# Minibinder variants against a Macrococcus DUF3168 protein

A tryptophan on a β-strand is the landmark of this site on the DUF3168 domain-containing protein from Macrococcus. The binder is a helical minibinder of 70 residues. All structures and binding outcomes here are computed predictions, and none comes from an experiment.

Target sequence: MSEIFERNILEEIYQVLSSNDKLAQLVPPENIWLHYIPEDKRDLSPVIRISQTGWMPYEYASNAQMNYIAEFQIDVWMRQEDGEPFQIGQIIQSIMKEENFQQNTPNFGYDPDTEMLRDGRRYVGYIYI

Starting binder: HSREIVRFVARMAIFELEYALKHGAKVEDLDEFGFEILEFFAEEKGRDYEELKGMSVEELLEFFKDILSQ

Backbone model:
Amino acid sequence: MSEIFERNILEEIYQVLSSNDKLAQLVPPENIWLHYIPEDKRDLSPVIRISQTGWMPYEYASNAQMNYIAEFQIDVWMRQEDGEPFQIGQIIQSIMKEENFQQNTPNFGYDPDTEMLRDGRRYVGYIYI
Amino acid sequence: HSREIVRFVARMAIFELEYALKHGAKVEDLDEFGFEILEFFAEEKGRDYEELKGMSVEELLEFFKDILSQ
């Protein structure tokens, strides 16, 4: 009851994605990054970035229910010659739904800075204790 | 902010900074969430935000671990 919350939620999402057999057929686990993609890795295709987009409040429960909202963005970049990231985005969406995260605002298109196609989606979920 | 919230945010900072250290990233490579955490602690501890951004990953890790040890 008085223990500090120690979950690394982004690492948990990484483990769920990197261990999924269907996703692994399309995206090697070494192409999945947390927070940022290092500059020397920006030529990877397909490549996935998992980043947290919302500050997540947390309080110890004493005699009250604790709630907080986890909000993440998962981006898929892929060169046009390698295919379109939409199928990968759909696989990720189905995985995140099983983990009780709902897709929110998607953003698809060509990213001129990377010269790749991008499937960017936000996911939101409630964490109850 | 409550002690529990401060400690929670400090632990989140440590997770991101340990990831940065593992992969050779610098503080300037942090994402938006990482910079929001630095801003939060600049305000919470009465420190200069630009001073925190000027620290190394290792120095910031020590800063946050010290907060958790208190």

Each variant is made from the best design so far and compared with it. Mutations are always in the binder and carry forward only where stated.

## 1. F8→L

F8 lies in helix 1, and its contacts are unknown because the starting design cannot be placed reliably on the target. With leucine, computed binding goes up, and the mutation is kept. L8 rests against target F5 and Y68, suggesting that a hydrophobic side chain suits this aromatic patch. Why leucine outdoes phenylalanine here is unclear.

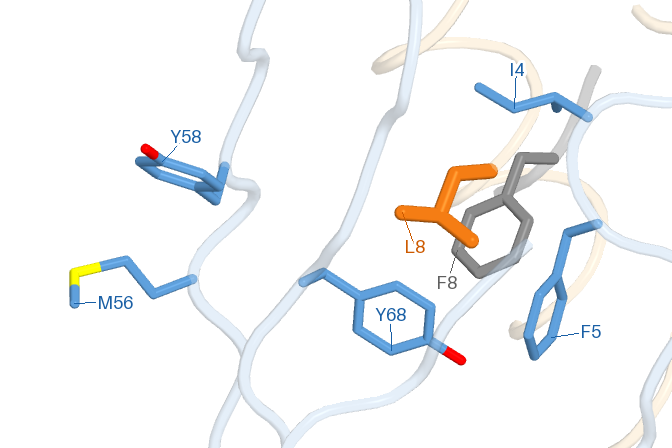
F8→L is shown with the old side chain in gray, the new one in orange, and target I4, F5, M56, Y58 and Y68 in blue. Each close-up shows one of several predicted models, with close polar atoms joined by dashes; some don't hold up in repeat predictions, and the text doesn't count them.

## 2. V9→L and E16→Q

In helix 1, V9 touches target W55 and E16 touches target H35. The pair is predicted to improve binding greatly, and both mutations carry forward. Each position keeps its partner, while binder D29 gains contact with target Y36, and binder D31 meets target S51 and hydrogen-bonds to target H35. Leucine may cover the tryptophan better, and removing a negative charge may let D31 approach, but neither effect is isolated.

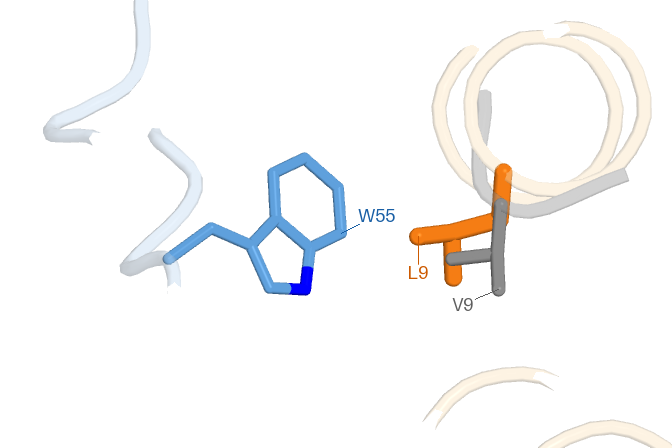
V9→L is shown beside target W55.

## 3. S2→H and Q16→H

S2, in a loop, has no lasting target contact, while Q16 lies against target H35. Computed binding drops sharply. H2 finds no steady partner and H16 still meets H35, but the newly gained contacts of binder D29 and D31 disappear. A rigid ring at 16 may disturb them, although S2→H could contribute.

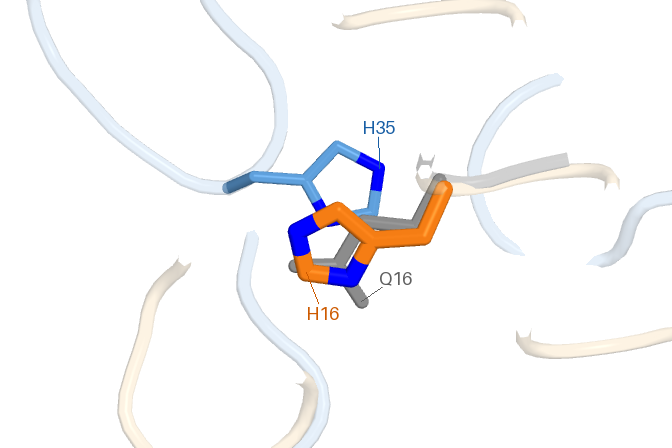
Q16→H is shown beside target H35.

## 4. F33→N

F33, in helix 2, lies against target Q52 and W55 and forms a backbone-to-backbone hydrogen bond with Q52. Asparagine is predicted to impair binding severely. No reliable binding mode remains. Asparagine has the same backbone groups, so the likely cause is loss of the ring's hydrophobic packing.

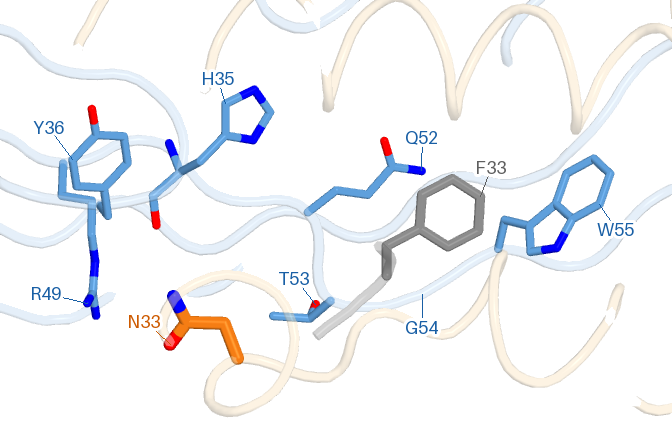
F33→N is overlaid on the earlier design's pose, near target residues including Q52, T53 and W55.

## 5. F15→R and E32→D

F15 in helix 1 contacts target loop residues R7 and N8, and E32 in helix 2 contacts target T53. Together the mutations send computed binding far down. R15 touches target E6 and N8, forming a salt bridge with E6, while D32 only grazes target Q52 and T53. Binder L8 loses its packing with target Y68, as does binder D31 with target H35. The new charge pair apparently cannot offset the lost packing, though either mutation could be responsible.

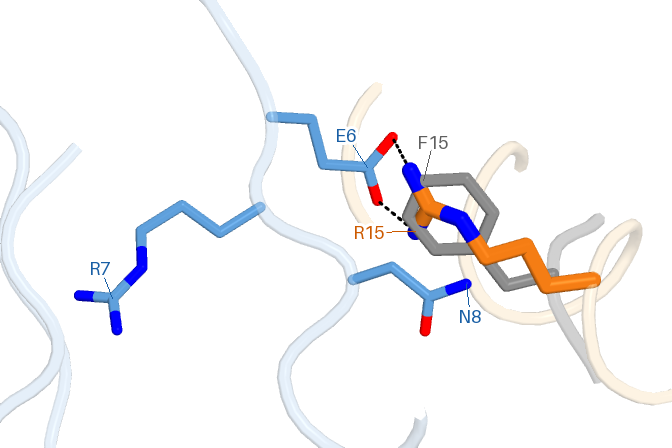
F15→R is shown with target E6, R7 and N8.

## 6. Q16→R

Arginine replaces the glutamine resting on target H35. Computed binding goes down. R16 retains that contact and adds a hydrogen bond to target Q52, so the contacts alone do not explain the decline. Its extra length or charge may cost more than the bond returns.

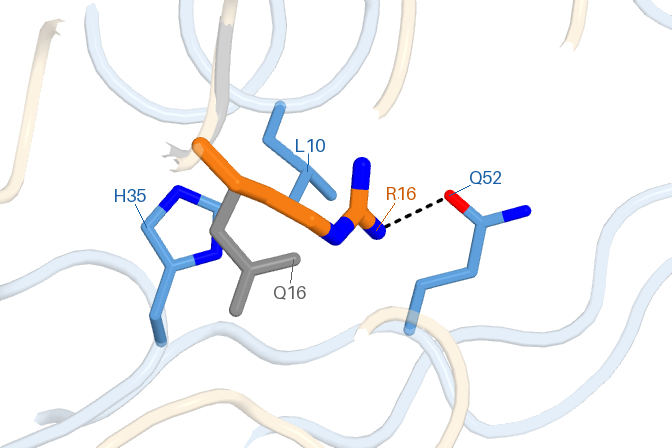
Q16→R is shown with target L10, H35 and Q52.

## 7. E36→D

E36, in helix 2, only brushes target T53. Shortening it to aspartate brings a large fall in predicted binding. The binder's placement becomes uncertain, which so faint a contact hardly explains. Aspartate's poorer fit in helices may play a part.

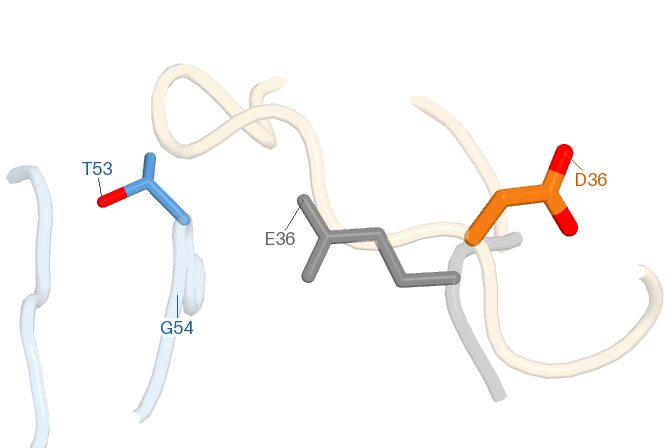
E36→D is shown near target T53 and G54.

## 8. L8→F and E36→Q

In the best design so far, L8 sits among target W55, M66, Y68 and I129, and E36 skims target T53. Computed binding rises, and both mutations are kept. F8 touches the same residues as L8, and Q36 hydrogen-bonds to the T53 backbone, though binder M12 loses contact with target Y68. Unlike a carboxylate, an amide can donate a hydrogen bond, which may explain the gain. Leucine was favored in variant 1, so the return of phenylalanine is not necessarily helpful in itself.

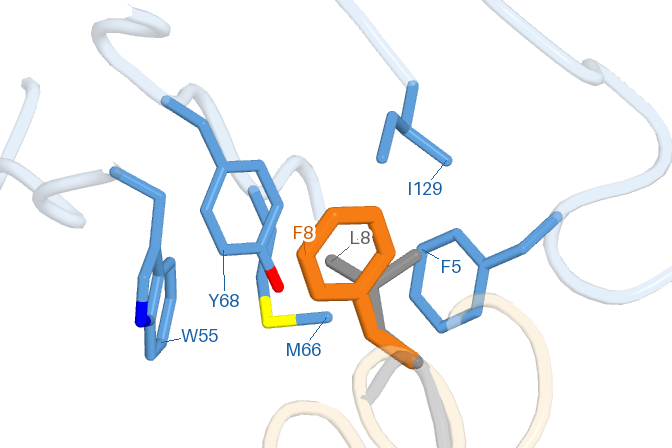
L8→F is shown among target F5, W55, M66, Y68 and I129.

## 9. Y19→E

Y19, in helix 1, spans target W33, L34, H35 and Y36 and hydrogen-bonds to the L34 backbone. Glutamate is predicted to impair binding greatly. The variant has no dependable pose, probably because a flexible, charged side chain replaces neither the broad ring nor its hydroxyl.

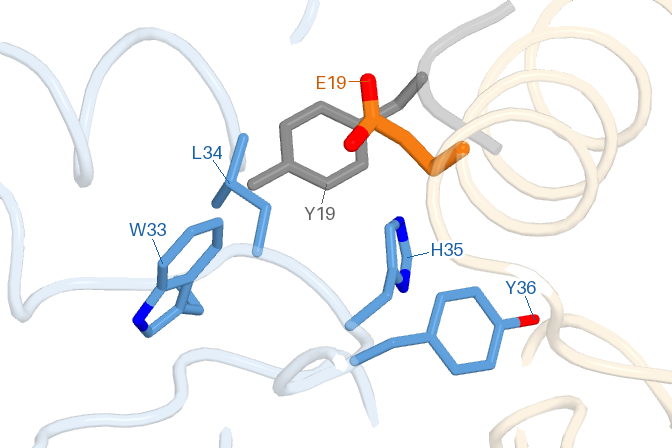
Y19→E is shown with target W33, L34, H35 and Y36.

## 10. R11→K and F33→R

R11 in helix 1 leans on target F5, while F33 covers target Q52 and W55 and bonds to the Q52 backbone. Computed binding falls steeply. The complex can no longer be modelled with confidence. This agrees with the need for a hydrophobic ring at 33 suggested by variant 4, but R11→K may add to the loss.

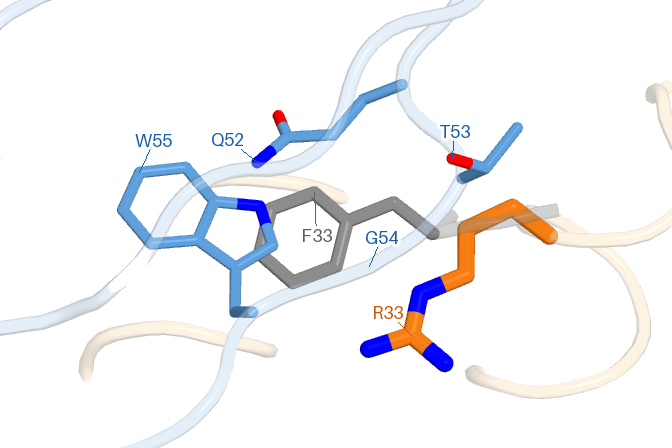
F33→R is shown with target Q52, T53, G54 and W55.

## 11. H23→M

H23, late in helix 1, touches target W33, and its backbone hydrogen-bonds to target Y36. Predicted binding is much weaker with methionine. M23 contacts both residues, but the hydrogen bond is gone and binder Y19 loses contact with target W33. The histidine may help keep those two rings together.

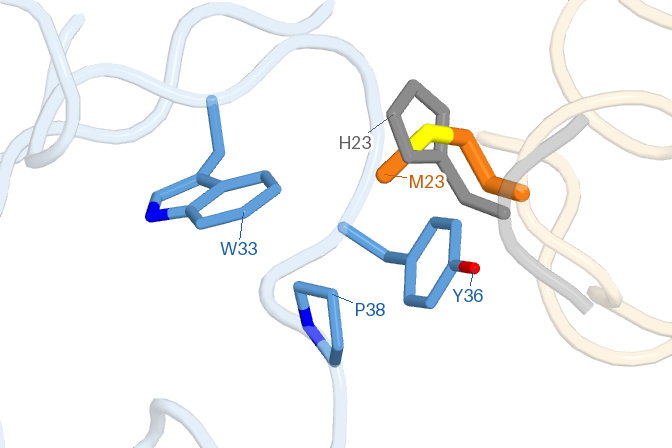
H23→M is shown with target W33, Y36 and P38.

## 12. F8→W and Y19→F

F8 nestles among target W55, M66, Y68 and I129, while Y19 lies along target W33 to Y36 and bonds to the L34 backbone. Computed binding goes down by a wide margin. No trustworthy pose emerges, although both positions stay aromatic. Tryptophan may be too bulky, the tyrosine hydroxyl may be needed, or both.

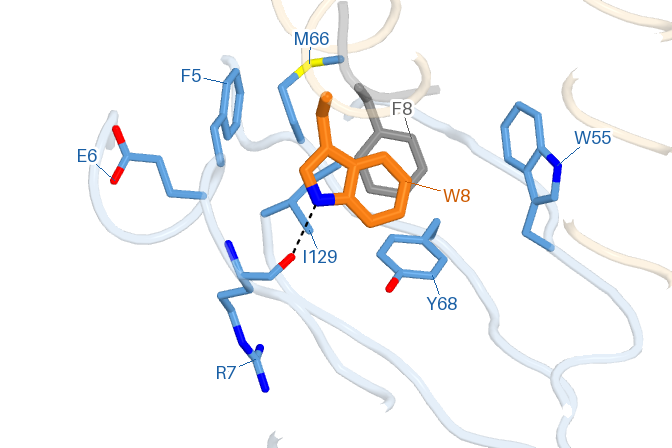
F8→W is shown with target residues including F5, W55, M66, Y68 and I129.

## 13. Q16→F

Phenylalanine takes the place of the amide beside target H35. The mutation is predicted to impair binding heavily. The binder finds no clear position, perhaps because a bulky nonpolar ring fits poorly where binder D31 also reaches H35.

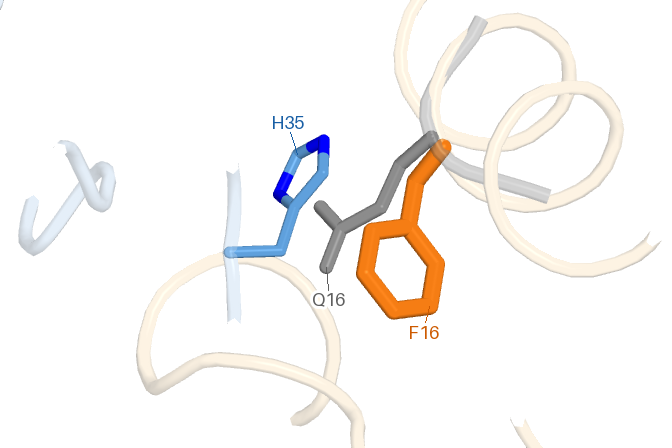
Q16→F is shown beside target H35.

## 14. Q16→Y

Tyrosine offers a ring with a polar tip in place of the glutamine touching target H35. Computed binding again plunges. Placement is unreliable, so a hydroxyl does not seem to compensate for the ring's shape.

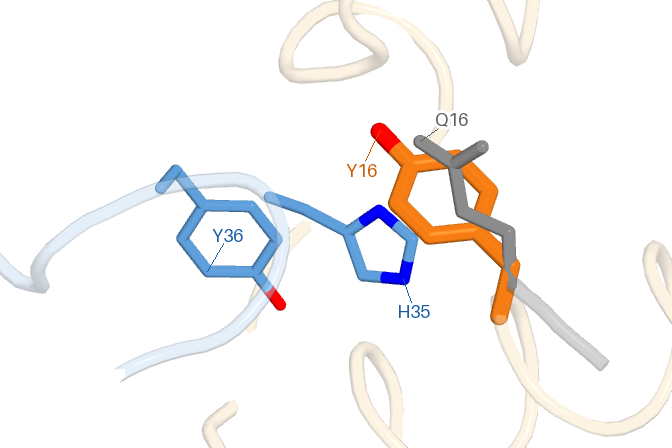
Q16→Y is shown with target H35 and Y36.

## 15. F15→Y and D31→N

F15 lies over target E6, R7 and N8. D31, in the loop between the helices, touches target H35, S51 and Q52, with hydrogen bonds to H35 and the Q52 backbone. A large loss of predicted binding follows. With no credible pose to inspect, the effects of the added hydroxyl and the removed charge cannot be separated.

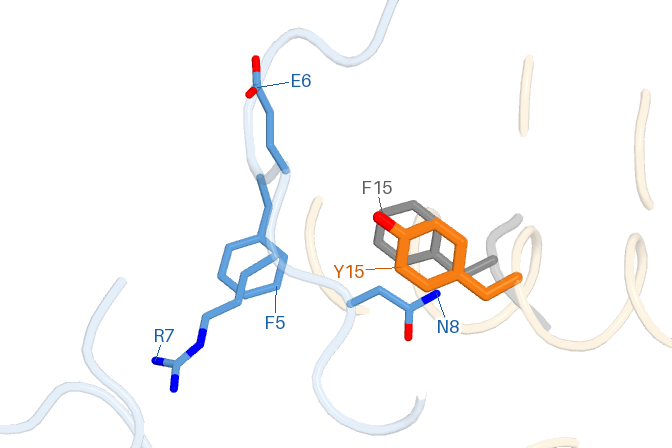
F15→Y is shown with target F5, E6, R7 and N8.

## 16. D31→N

This variant changes only D31, the partner of target H35, S51 and Q52. On its own, asparagine is predicted to impair binding drastically. The pose is again unresolved. The two side chains are similar in size, so the site probably needs the charge or the paired acceptor oxygens of aspartate. This could account for variant 15, leaving the effect of F15→Y unknown.

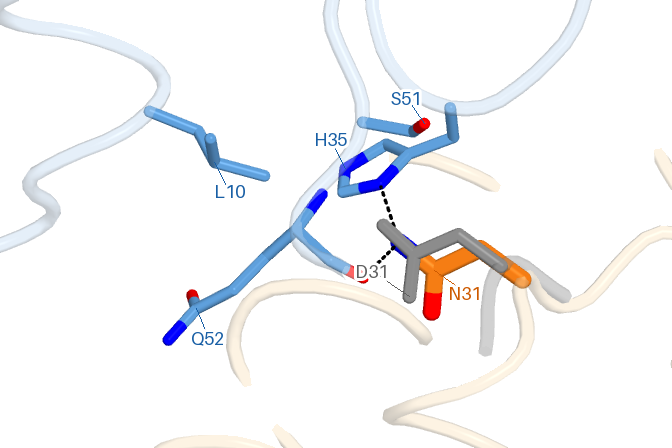
D31→N is shown with target L10, H35, S51 and Q52.

## 17. Q16→M

Methionine is a flexible, nonpolar substitute of similar length for the glutamine against target H35. Computed binding declines sharply. No convincing complex is predicted, which suggests that size alone is insufficient. Across the variants at 16, a neutral, flexible, polar side chain appears to fit best.

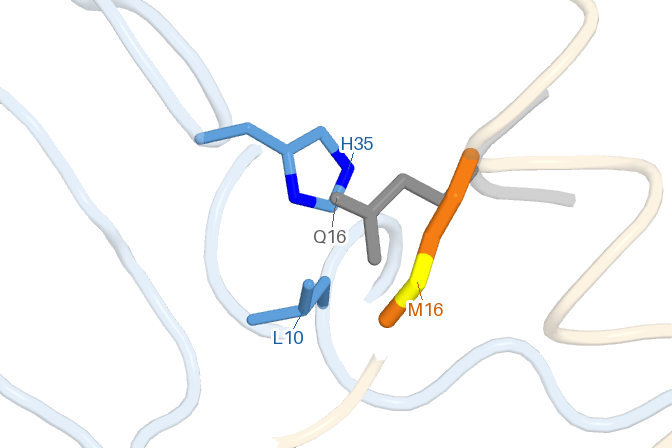
Q16→M is shown with target L10 and H35.

## 18. A20→F

A20, in helix 1, makes no consistent contact with the target. Phenylalanine is predicted to improve binding and is kept. F20 reaches target H35 and Y36, probably adding ring packing across a gap that alanine cannot span.

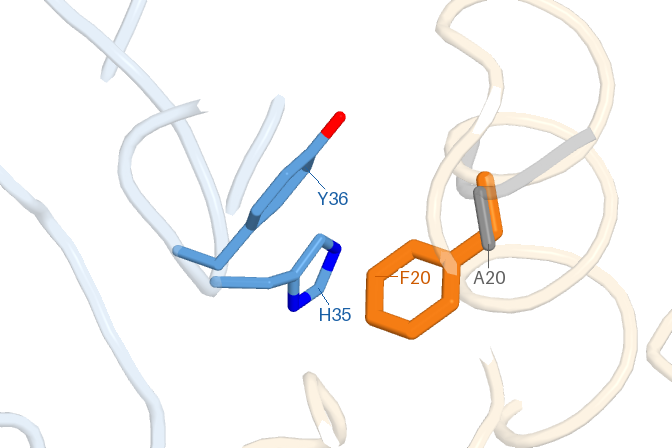
A20→F is shown with target H35 and Y36.

## 19. H23→G

Glycine removes the side chain of H23, which rests on target W33 while its backbone bonds to target Y36. Computed binding goes down steeply. The backbone bond survives, but neither G23 nor binder Y19 contacts W33. Methionine also broke that Y19 contact, supporting the idea that histidine organizes this aromatic cluster. Glycine may loosen the helix as well.

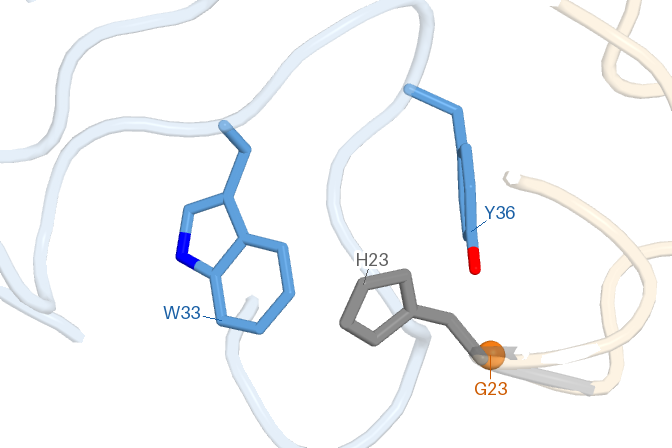
H23→G is shown with target W33 and Y36.

## The resulting design

Variant 18 is the best overall, with computed binding far above that of the start. It carries V9→L, E16→Q, A20→F and E36→Q, and position 8 is back to phenylalanine.

Final binder: HSREIVRFLARMAIFQLEYFLKHGAKVEDLDEFGFQILEFFAEEKGRDYEELKGMSVEELLEFFKDILSQ

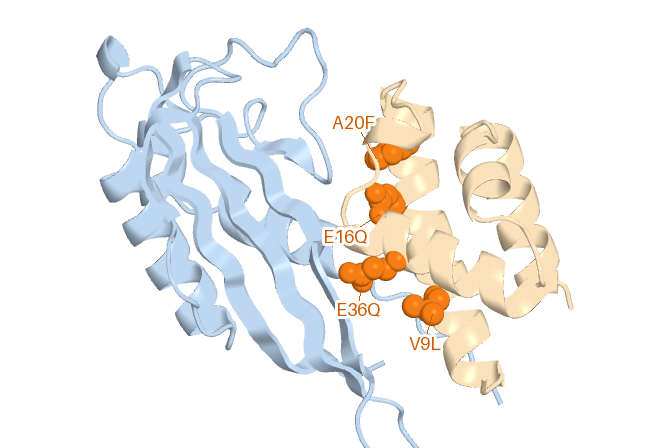
The final complex shows the target in pale blue and the binder in pale orange, with side chains that differ from the start as orange spheres.

## What this target wants from a binder

The predictions favor hydrophobic cover on two target patches. Around target W55, binder I5, F8, L9 and F33 supply it, with phenylalanine or leucine workable at 8. Along target W33 to Y36, the favored binder residues are tyrosine at 19, phenylalanine at 20 and histidine at 23.

Between the patches, they favor specific polar groups on the binder: glutamine at 16 beside target H35, aspartate at 31 bonding to target H35 and the Q52 backbone, and probably glutamine at 36 for the target T53 backbone. Binder F15 covers target E6 to N8. Binder R7, R11 and E32 form modelled salt bridges with target E3, E6 and R122 respectively, though their individual value is untested.

The predictions disfavor losing the rings at binder positions 19, 23 and 33, neutralizing D31, placing aspartate at 36, or putting an aromatic, nonpolar or positively charged side chain at 16. An added hydrogen bond or salt bridge does not guarantee better computed binding, especially when existing packing is lost.